# Recognizing a strand edge and its flanking helix on Endonuclease V

The edge of a β-sheet poses a double problem for a binder. Its backbone offers hydrogen bonds only to a partner held in the proper register, while the side chains around it mix polar groups, which are costly to strip of water, with nonpolar surfaces. This site on Endonuclease V from Bacteroidota has such an edge beside a helix, and the partner is an 89-residue minibinder. All structures here are modelled, and every verdict on binding is a prediction drawn from them rather than a measurement.

Target sequence: MIYAFDAYYRDNVCQTAAATFNNWSDVKPLHLHTAITTVASEYIPGQFYKRELPGILQVLNYFPPSENDLIVIDGYVHLDDEGKYGLGGHLYESLGQRVPIVGVAKKKYKTVNARLREVTRGKSLKPLYITAVGVDLDRAAQWITNMAGPYRIPTLLKIVDERSRAE

Starting binder: MSVMQALRRRYPDMEEVVKAFYAPEPDGSREFFPILIRLKDGELVYILVVREAQGSLVIHYMTKATYLREFEKIRGKYKMREIRARDLE

Here is the predicted structure of the unmutated complex.
Amino acid sequence: MIYAFDAYYRDNVCQTAAATFNNWSDVKPLHLHTAITTVASEYIPGQFYKRELPGILQVLNYFPPSENDLIVIDGYVHLDDEGKYGLGGHLYESLGQRVPIVGVAKKKYKTVNARLREVTRGKSLKPLYITAVGVDLDRAAQWITNMAGPYRIPTLLKIVDERSRAE
Amino acid sequence: MSVMQALRRRYPDMEEVVKAFYAPEPDGSREFFPILIRLKDGELVYILVVREAQGSLVIHYMTKATYLREFEKIRGKYKMREIRARDLE
């Protein structure tokens, strides 16, 4: 099973959305999850993952992933080529390094290059930026390339993004 | 935020709460609310709401089959009782 996460932070509330699906080519989620968490601190520079990680972990607390599952997050696994963790890397550690994590980002992070792959989809000239841990990076990039939908952003990732922002 | 407030946000077309249940963990760490709602178009939606001790909520939409398995698992493990829609406020 594949999980796709996205989150939106507003007014000390983090809303985390998750979709589950079985195949990379799926157009509709099997299950949908929404976590609503209150975050006491808004400002820890360099540690933005602390806003989003609790909501992801709360979804997974009731439906824990197995070693046959995979998680896609909006953002980065690594923030540089030396192995500094972003949101995806911290999630991987929190799950005991048992579950592969794929990061899909819309914007290039300047300090990561060797641990990054670019994926072009649809007619867009702007690529998606792929990082991974616990799974081969080139394979992860191919999976994201082959996700359903005719646009830059895969259909299921757009659904999760929209759900995280829904009032 | 209450469970009902969270449901109304997530399902603005919710017509009614058909059934609701409550099952607290004995140590107070989590509260489980298995819920069946009906939407205005007649569709039934199977939901588990989990409340953590800090008041955060997770809404799990799932298939009927998955809901029934989770319902029986929670009922077999915790003291579950049926509650009214007003008890979700």

In the starting model, binder L57, I59 and Y61, on the fourth strand, pair backbone to backbone with target I36, T34 and L32. Binder F32, L48, V50, H60 and E70 gather around target Y62, and the binder's first helix lies against the target's C-terminal end. Each trial mutates the incumbent, the best design so far.

## The binder's sheet and the paired strand

The mutant L48F is classed as affinity-neutral by prediction. On the binder's third strand, leucine rests against target Y62, and phenylalanine does likewise. Either hydrophobic side chain seems able to cover the tyrosine, with no evident reward for a second ring. The incumbent keeps L48.

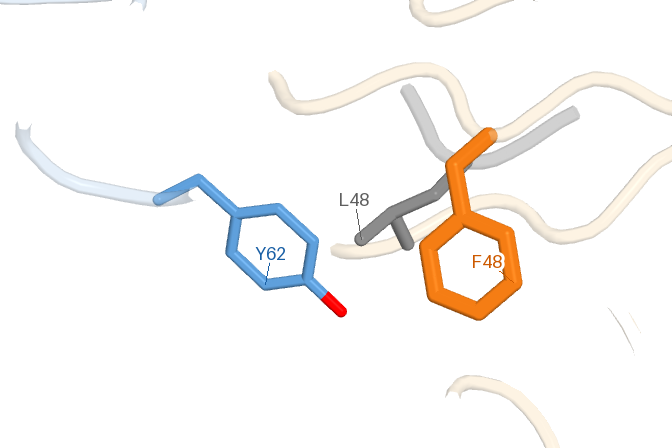
Binder mutation L48F beside target Y62, with the old side chain in gray, the new one in orange and the target residue in blue. These views use one predicted model apiece and draw its polar contacts as dashes; only those that persist from model to model count as bonds in the text.

Think of E52D as a downgrade to predicted binding. Binder E52, also on the third strand, hydrogen-bonds to N61 in the target helix. Aspartate keeps the charge but is one methylene shorter and may fail to reach, although the mutant cannot be placed reliably enough to confirm this.

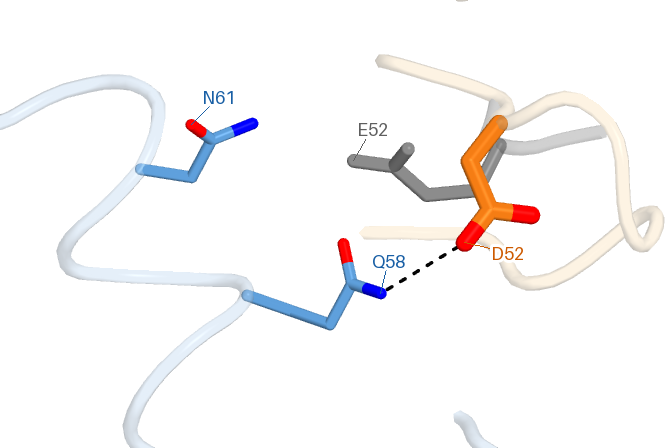
Binder mutation E52D with target Q58 and N61.

If I59V is introduced, the computed verdict for binding is impairment. Binder I59 pairs with target T34 through its backbone, which valine could do equally well in principle. The mutant yields no trustworthy model of the complex, and the contacts leave the loss unexplained.

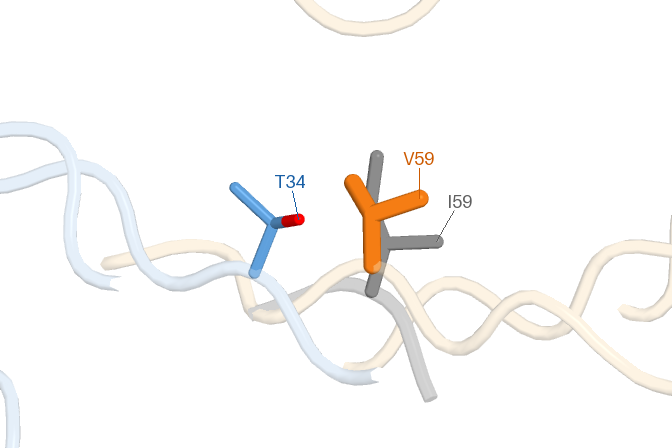
Binder mutation I59V opposite target T34.

V58E is expected to leave the binder holding the target far less tightly. From the fourth strand, binder V58 nestles against target A35, Q58 and V59, between strand and helix. The mutant's bound position is uncertain, but a carboxylate in that small, largely nonpolar space would plausibly lose its water with little compensation.

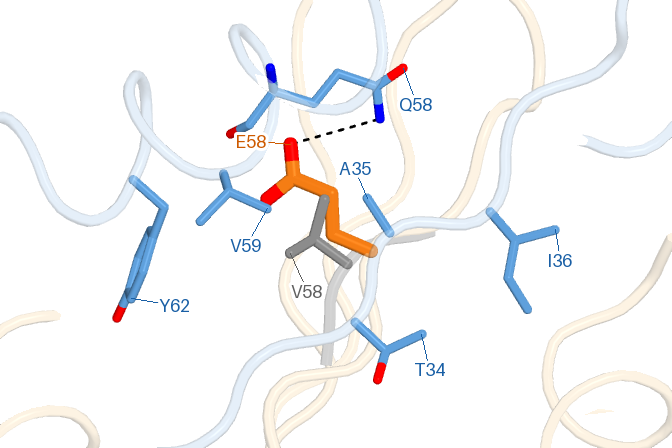
Binder mutation V58E among target T34, A35, I36, Q58, V59 and Y62.

For the mutant E52L, the predicted classification is strongly affinity-reducing. Leucine's side chain cannot reproduce the glutamate's hydrogen bond to target N61, and no dependable arrangement of the complex emerges. Together with E52D, this suggests that binder position 52 benefits from both reach and a polar tip.

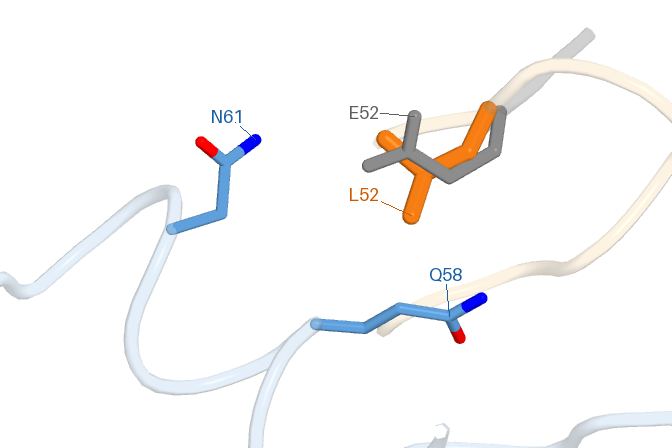
Binder mutation E52L with target Q58 and N61.

R30E amounts to a downgrade in modelled binding. Binder R30, on the second strand, only grazes target N61 and Y62, and the glutamate variant has no well-defined placement. So faint a contact explains little. Reversing the charge may disturb the electrostatics of a binder face that already carries E52 and E70.

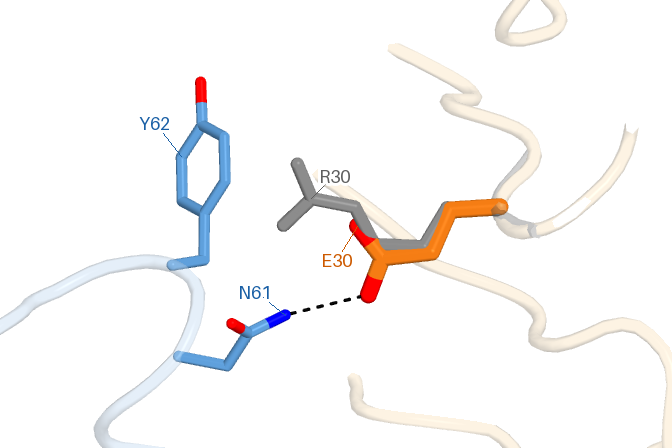
Binder mutation R30E near target N61 and Y62.

With I59H, the predicted verdict is severe impairment. The backbone pairing of binder I59 with target T34 gives way to a complex too uncertain to interpret. Histidine lacks isoleucine's β-branched hydrocarbon shape and may support the strand less well, though the loss with valine implies that branching alone is insufficient in this design. The starting binder remains the incumbent.

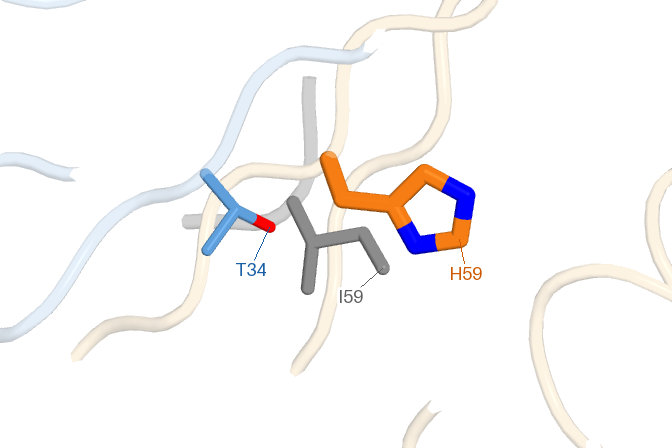
Binder mutation I59H opposite target T34.

## The ends of the paired strand and its surroundings

M62L is predicted to leave the binder gripping the target far more tightly. In the loop after the binder's fourth strand, methionine lies against target H31 and F63, and leucine keeps both partners. Neighboring binder T63 now settles onto target L30 and H31, while binder L57 loses its backbone bond to target I36 and binder H60 its contact with target Y62. Leucine, shorter and less flexible, may fit between the rings at lower entropic cost and let the loop sit closer. The M62L variant becomes the incumbent.

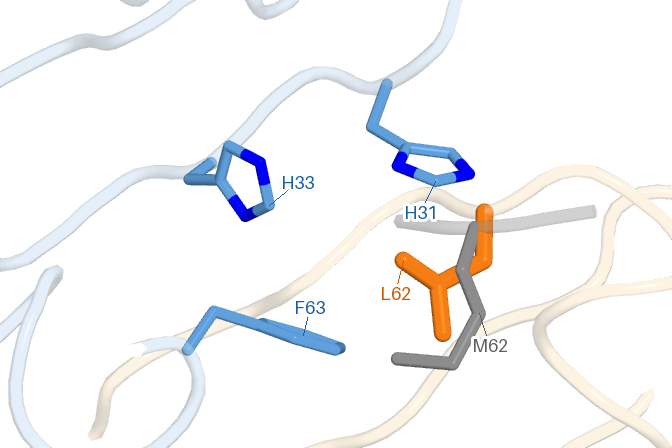
Binder mutation M62L with target H31, H33 and F63.

The mutant S56N receives a computed classification of affinity-neutral. At the other end of the strand, binder S56 hydrogen-bonds to target Q58, whereas asparagine merely brushes target I36, T37, T38 and Q58. Binder E52 also stops leaning on that glutamine. These peripheral contacts appear dispensable, perhaps because water replaces them readily. Serine stays.

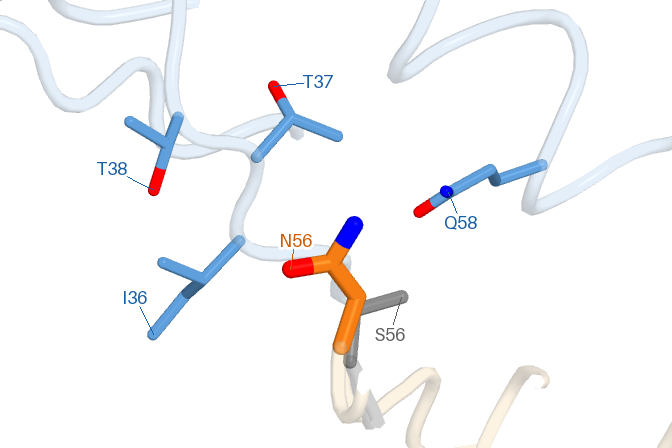
Binder mutation S56N near target I36, T37, T38 and Q58.

Think of I59V, now made alongside L62, as a neutral mutation for predicted binding. Valine preserves the backbone bond that isoleucine makes to target T34. Since the same mutation sets the starting binder back, a better-seated loop may make the strand more forgiving. The incumbent retains I59.

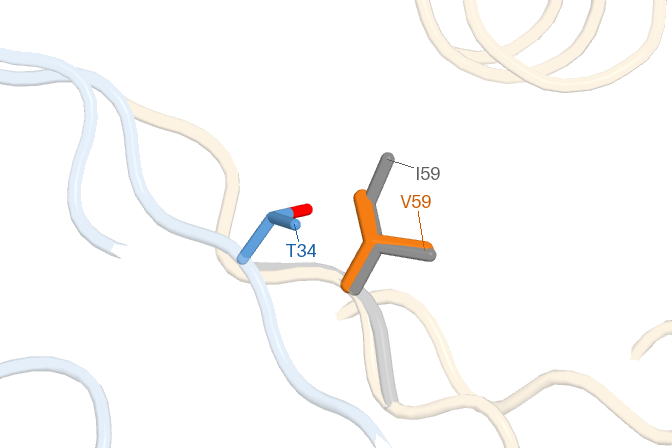
Binder mutation I59V beside target T34.

If R30E is introduced into this incumbent, the expected verdict is severe impairment. Where arginine hardly meets target N61 and Y62, glutamate hydrogen-bonds to N61, and binder L57 regains its backbone bond to target I36. Binder E52, however, loses its own bond to N61. The two carboxylates may repel each other and compete for one amide, so a new hydrogen bond need not be a net gain.

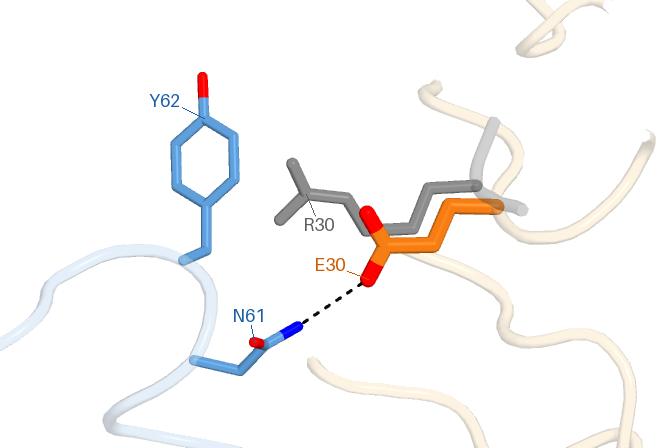
Binder mutation R30E with target N61 and Y62.

By prediction, L62Q leaves the binder attached far less tightly. Glutamine gives up leucine's packing against target H31 and F63 and bonds to the backbone of target L30. The whole binder shifts: its M1 meets target V13 and I36, its R9 moves from target E167 to V13, and its E52 and V58 lose their contacts with target N61 and A35, respectively. Nonpolar packing at binder position 62 apparently helps set the orientation of the complex.

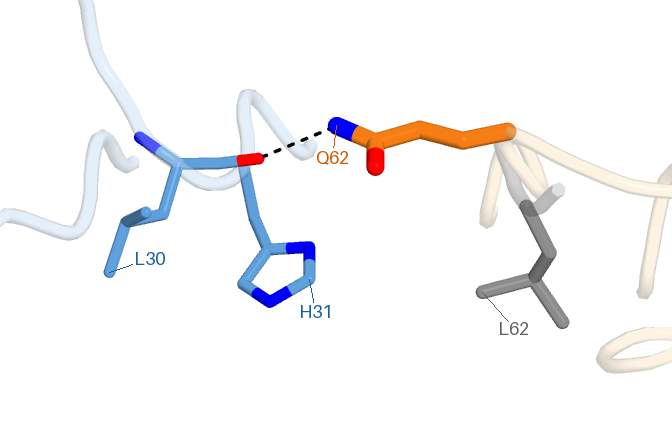
Binder mutation L62Q near target L30 and H31, with the old binder superimposed on the new pose.

## Around the target helix and its aromatic pair

The mutant E70A is classed as affinity-reducing in the model. From the binder's second helix, E70 hydrogen-bonds to target Y62 and lies against both Y62 and F63, which alanine scarcely reaches. Binder L48 picks up contact with target F63, but binder V50 parts from target Y62, and binder E52 from target Q58 and N61. Glutamate seems to suit this spot by offering methylenes to the rings and an acceptor to the tyrosine hydroxyl.

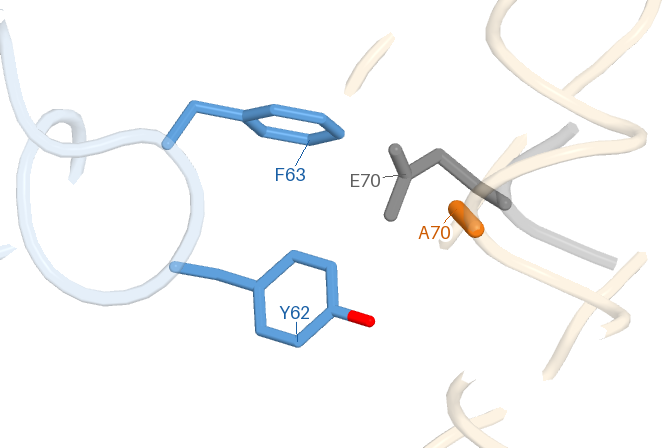
Binder mutation E70A beside target Y62 and F63.

V58T can be regarded as neutral for computed binding. Of valine's packing against target A35, Q58 and V59, threonine retains that with V59, and it hydrogen-bonds to Q58. Binder S56 gains a bond to the backbone of target I36, while binder V50 loses contact with target Y62 and binder E52 its bond to target N61. The exchanges seem to balance. Unlike glutamate, threonine is uncharged and close to valine in shape, which may explain the tolerance. The incumbent keeps V58.

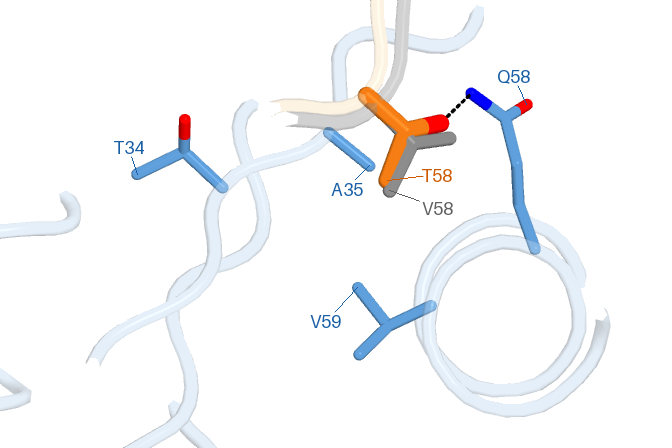
Binder mutation V58T among target T34, A35, Q58 and V59.

## The flanks: the binder's first helix and the loop after its sheet

If R9P is introduced, the predicted verdict is essentially no change. In the binder's first helix, proline touches target E167 as arginine does. Binder R10 leaves target R163 to hydrogen-bond with target Q15 and rest on target I36, which binder M1 also reaches. Separating the two positive charges may offset proline's usual cost to a helix. R9 is retained.

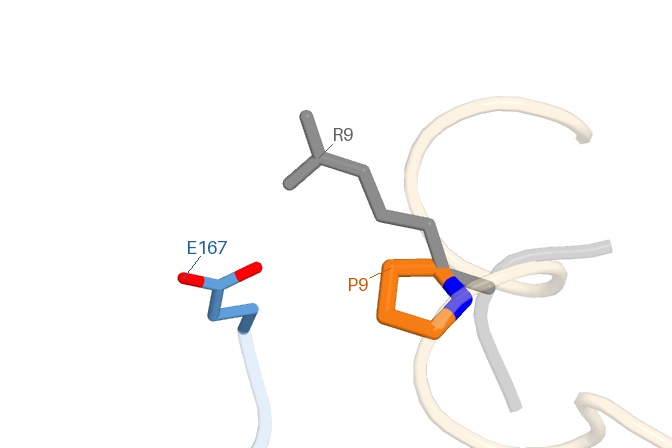
Binder mutation R9P beside target E167.

L62K is expected to leave the binder bound far less tightly. Leucine's fit against target H31 and F63 is replaced by no credible bound arrangement. Lysine would bring a charge to those rings, and, as with glutamine, the likely trouble is a flexible, polar side chain where compact hydrocarbon fits.

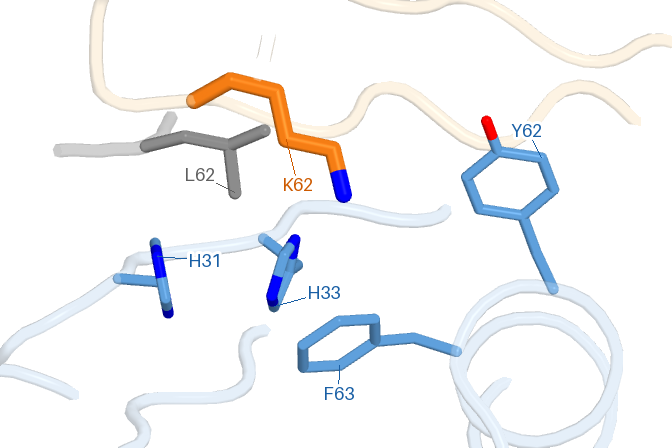
Binder mutation L62K with target H31, H33, Y62 and F63.

For the mutant R10L, the predicted classification is affinity-enhancing. Binder R10, in the first helix, presses against target R163, bringing like charges together. Leucine keeps that packing without the charge and also touches target T34. Binder M1 gains contact with target I36, and binder R9 bonds to target Q15 and meets target A166, while binder E52 slips off target Q58. Relief of repulsion and added nonpolar contact plausibly both contribute. R10L joins M62L in the incumbent.

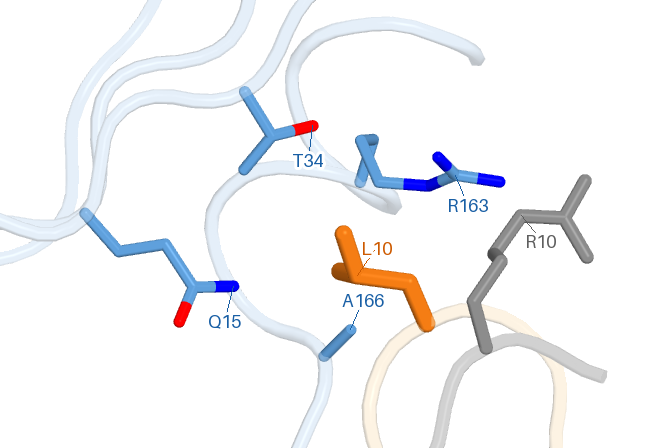
Binder mutation R10L with target Q15, T34, R163 and A166.

## The interface as a whole

The best design overall is R10L/M62L, which has a confidently modelled interface and is predicted to bind far better than the starting binder.

Final binder: MSVMQALRRLYPDMEEVVKAFYAPEPDGSREFFPILIRLKDGELVYILVVREAQGSLVIHYLTKATYLREFEKIRGKYKMREIRARDLE

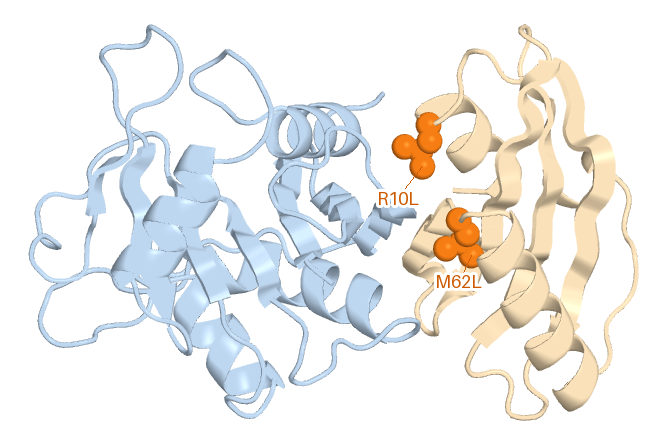
The final complex, with the target in pale blue, the binder in pale orange and the side chains changed by R10L/M62L as orange spheres.

The predictions favor a binder whose residues 57, 59 and 61 pair with the target's strand edge, with isoleucine the safest choice tried at 59. Beside that pairing, they favor a small, uncharged, β-branched residue at binder position 58, leucine at 62 against target H31 and F63, and a nonpolar side chain at 10 against target T34 and R163. Target Y62 is covered by hydrophobic residues at binder positions 32, 48 and 50. Glutamates at binder positions 52 and 70 supply the reach to hydrogen-bond with target N61 and Y62, while binder positions 9, 48 and 56 allow some latitude.

On the binder, the predictions disfavor a polar or charged residue at 62, a carboxylate at 58 or 30, histidine at 59, shortening or removing the glutamate at 52, trimming 70 to alanine, and a positive charge facing target R163.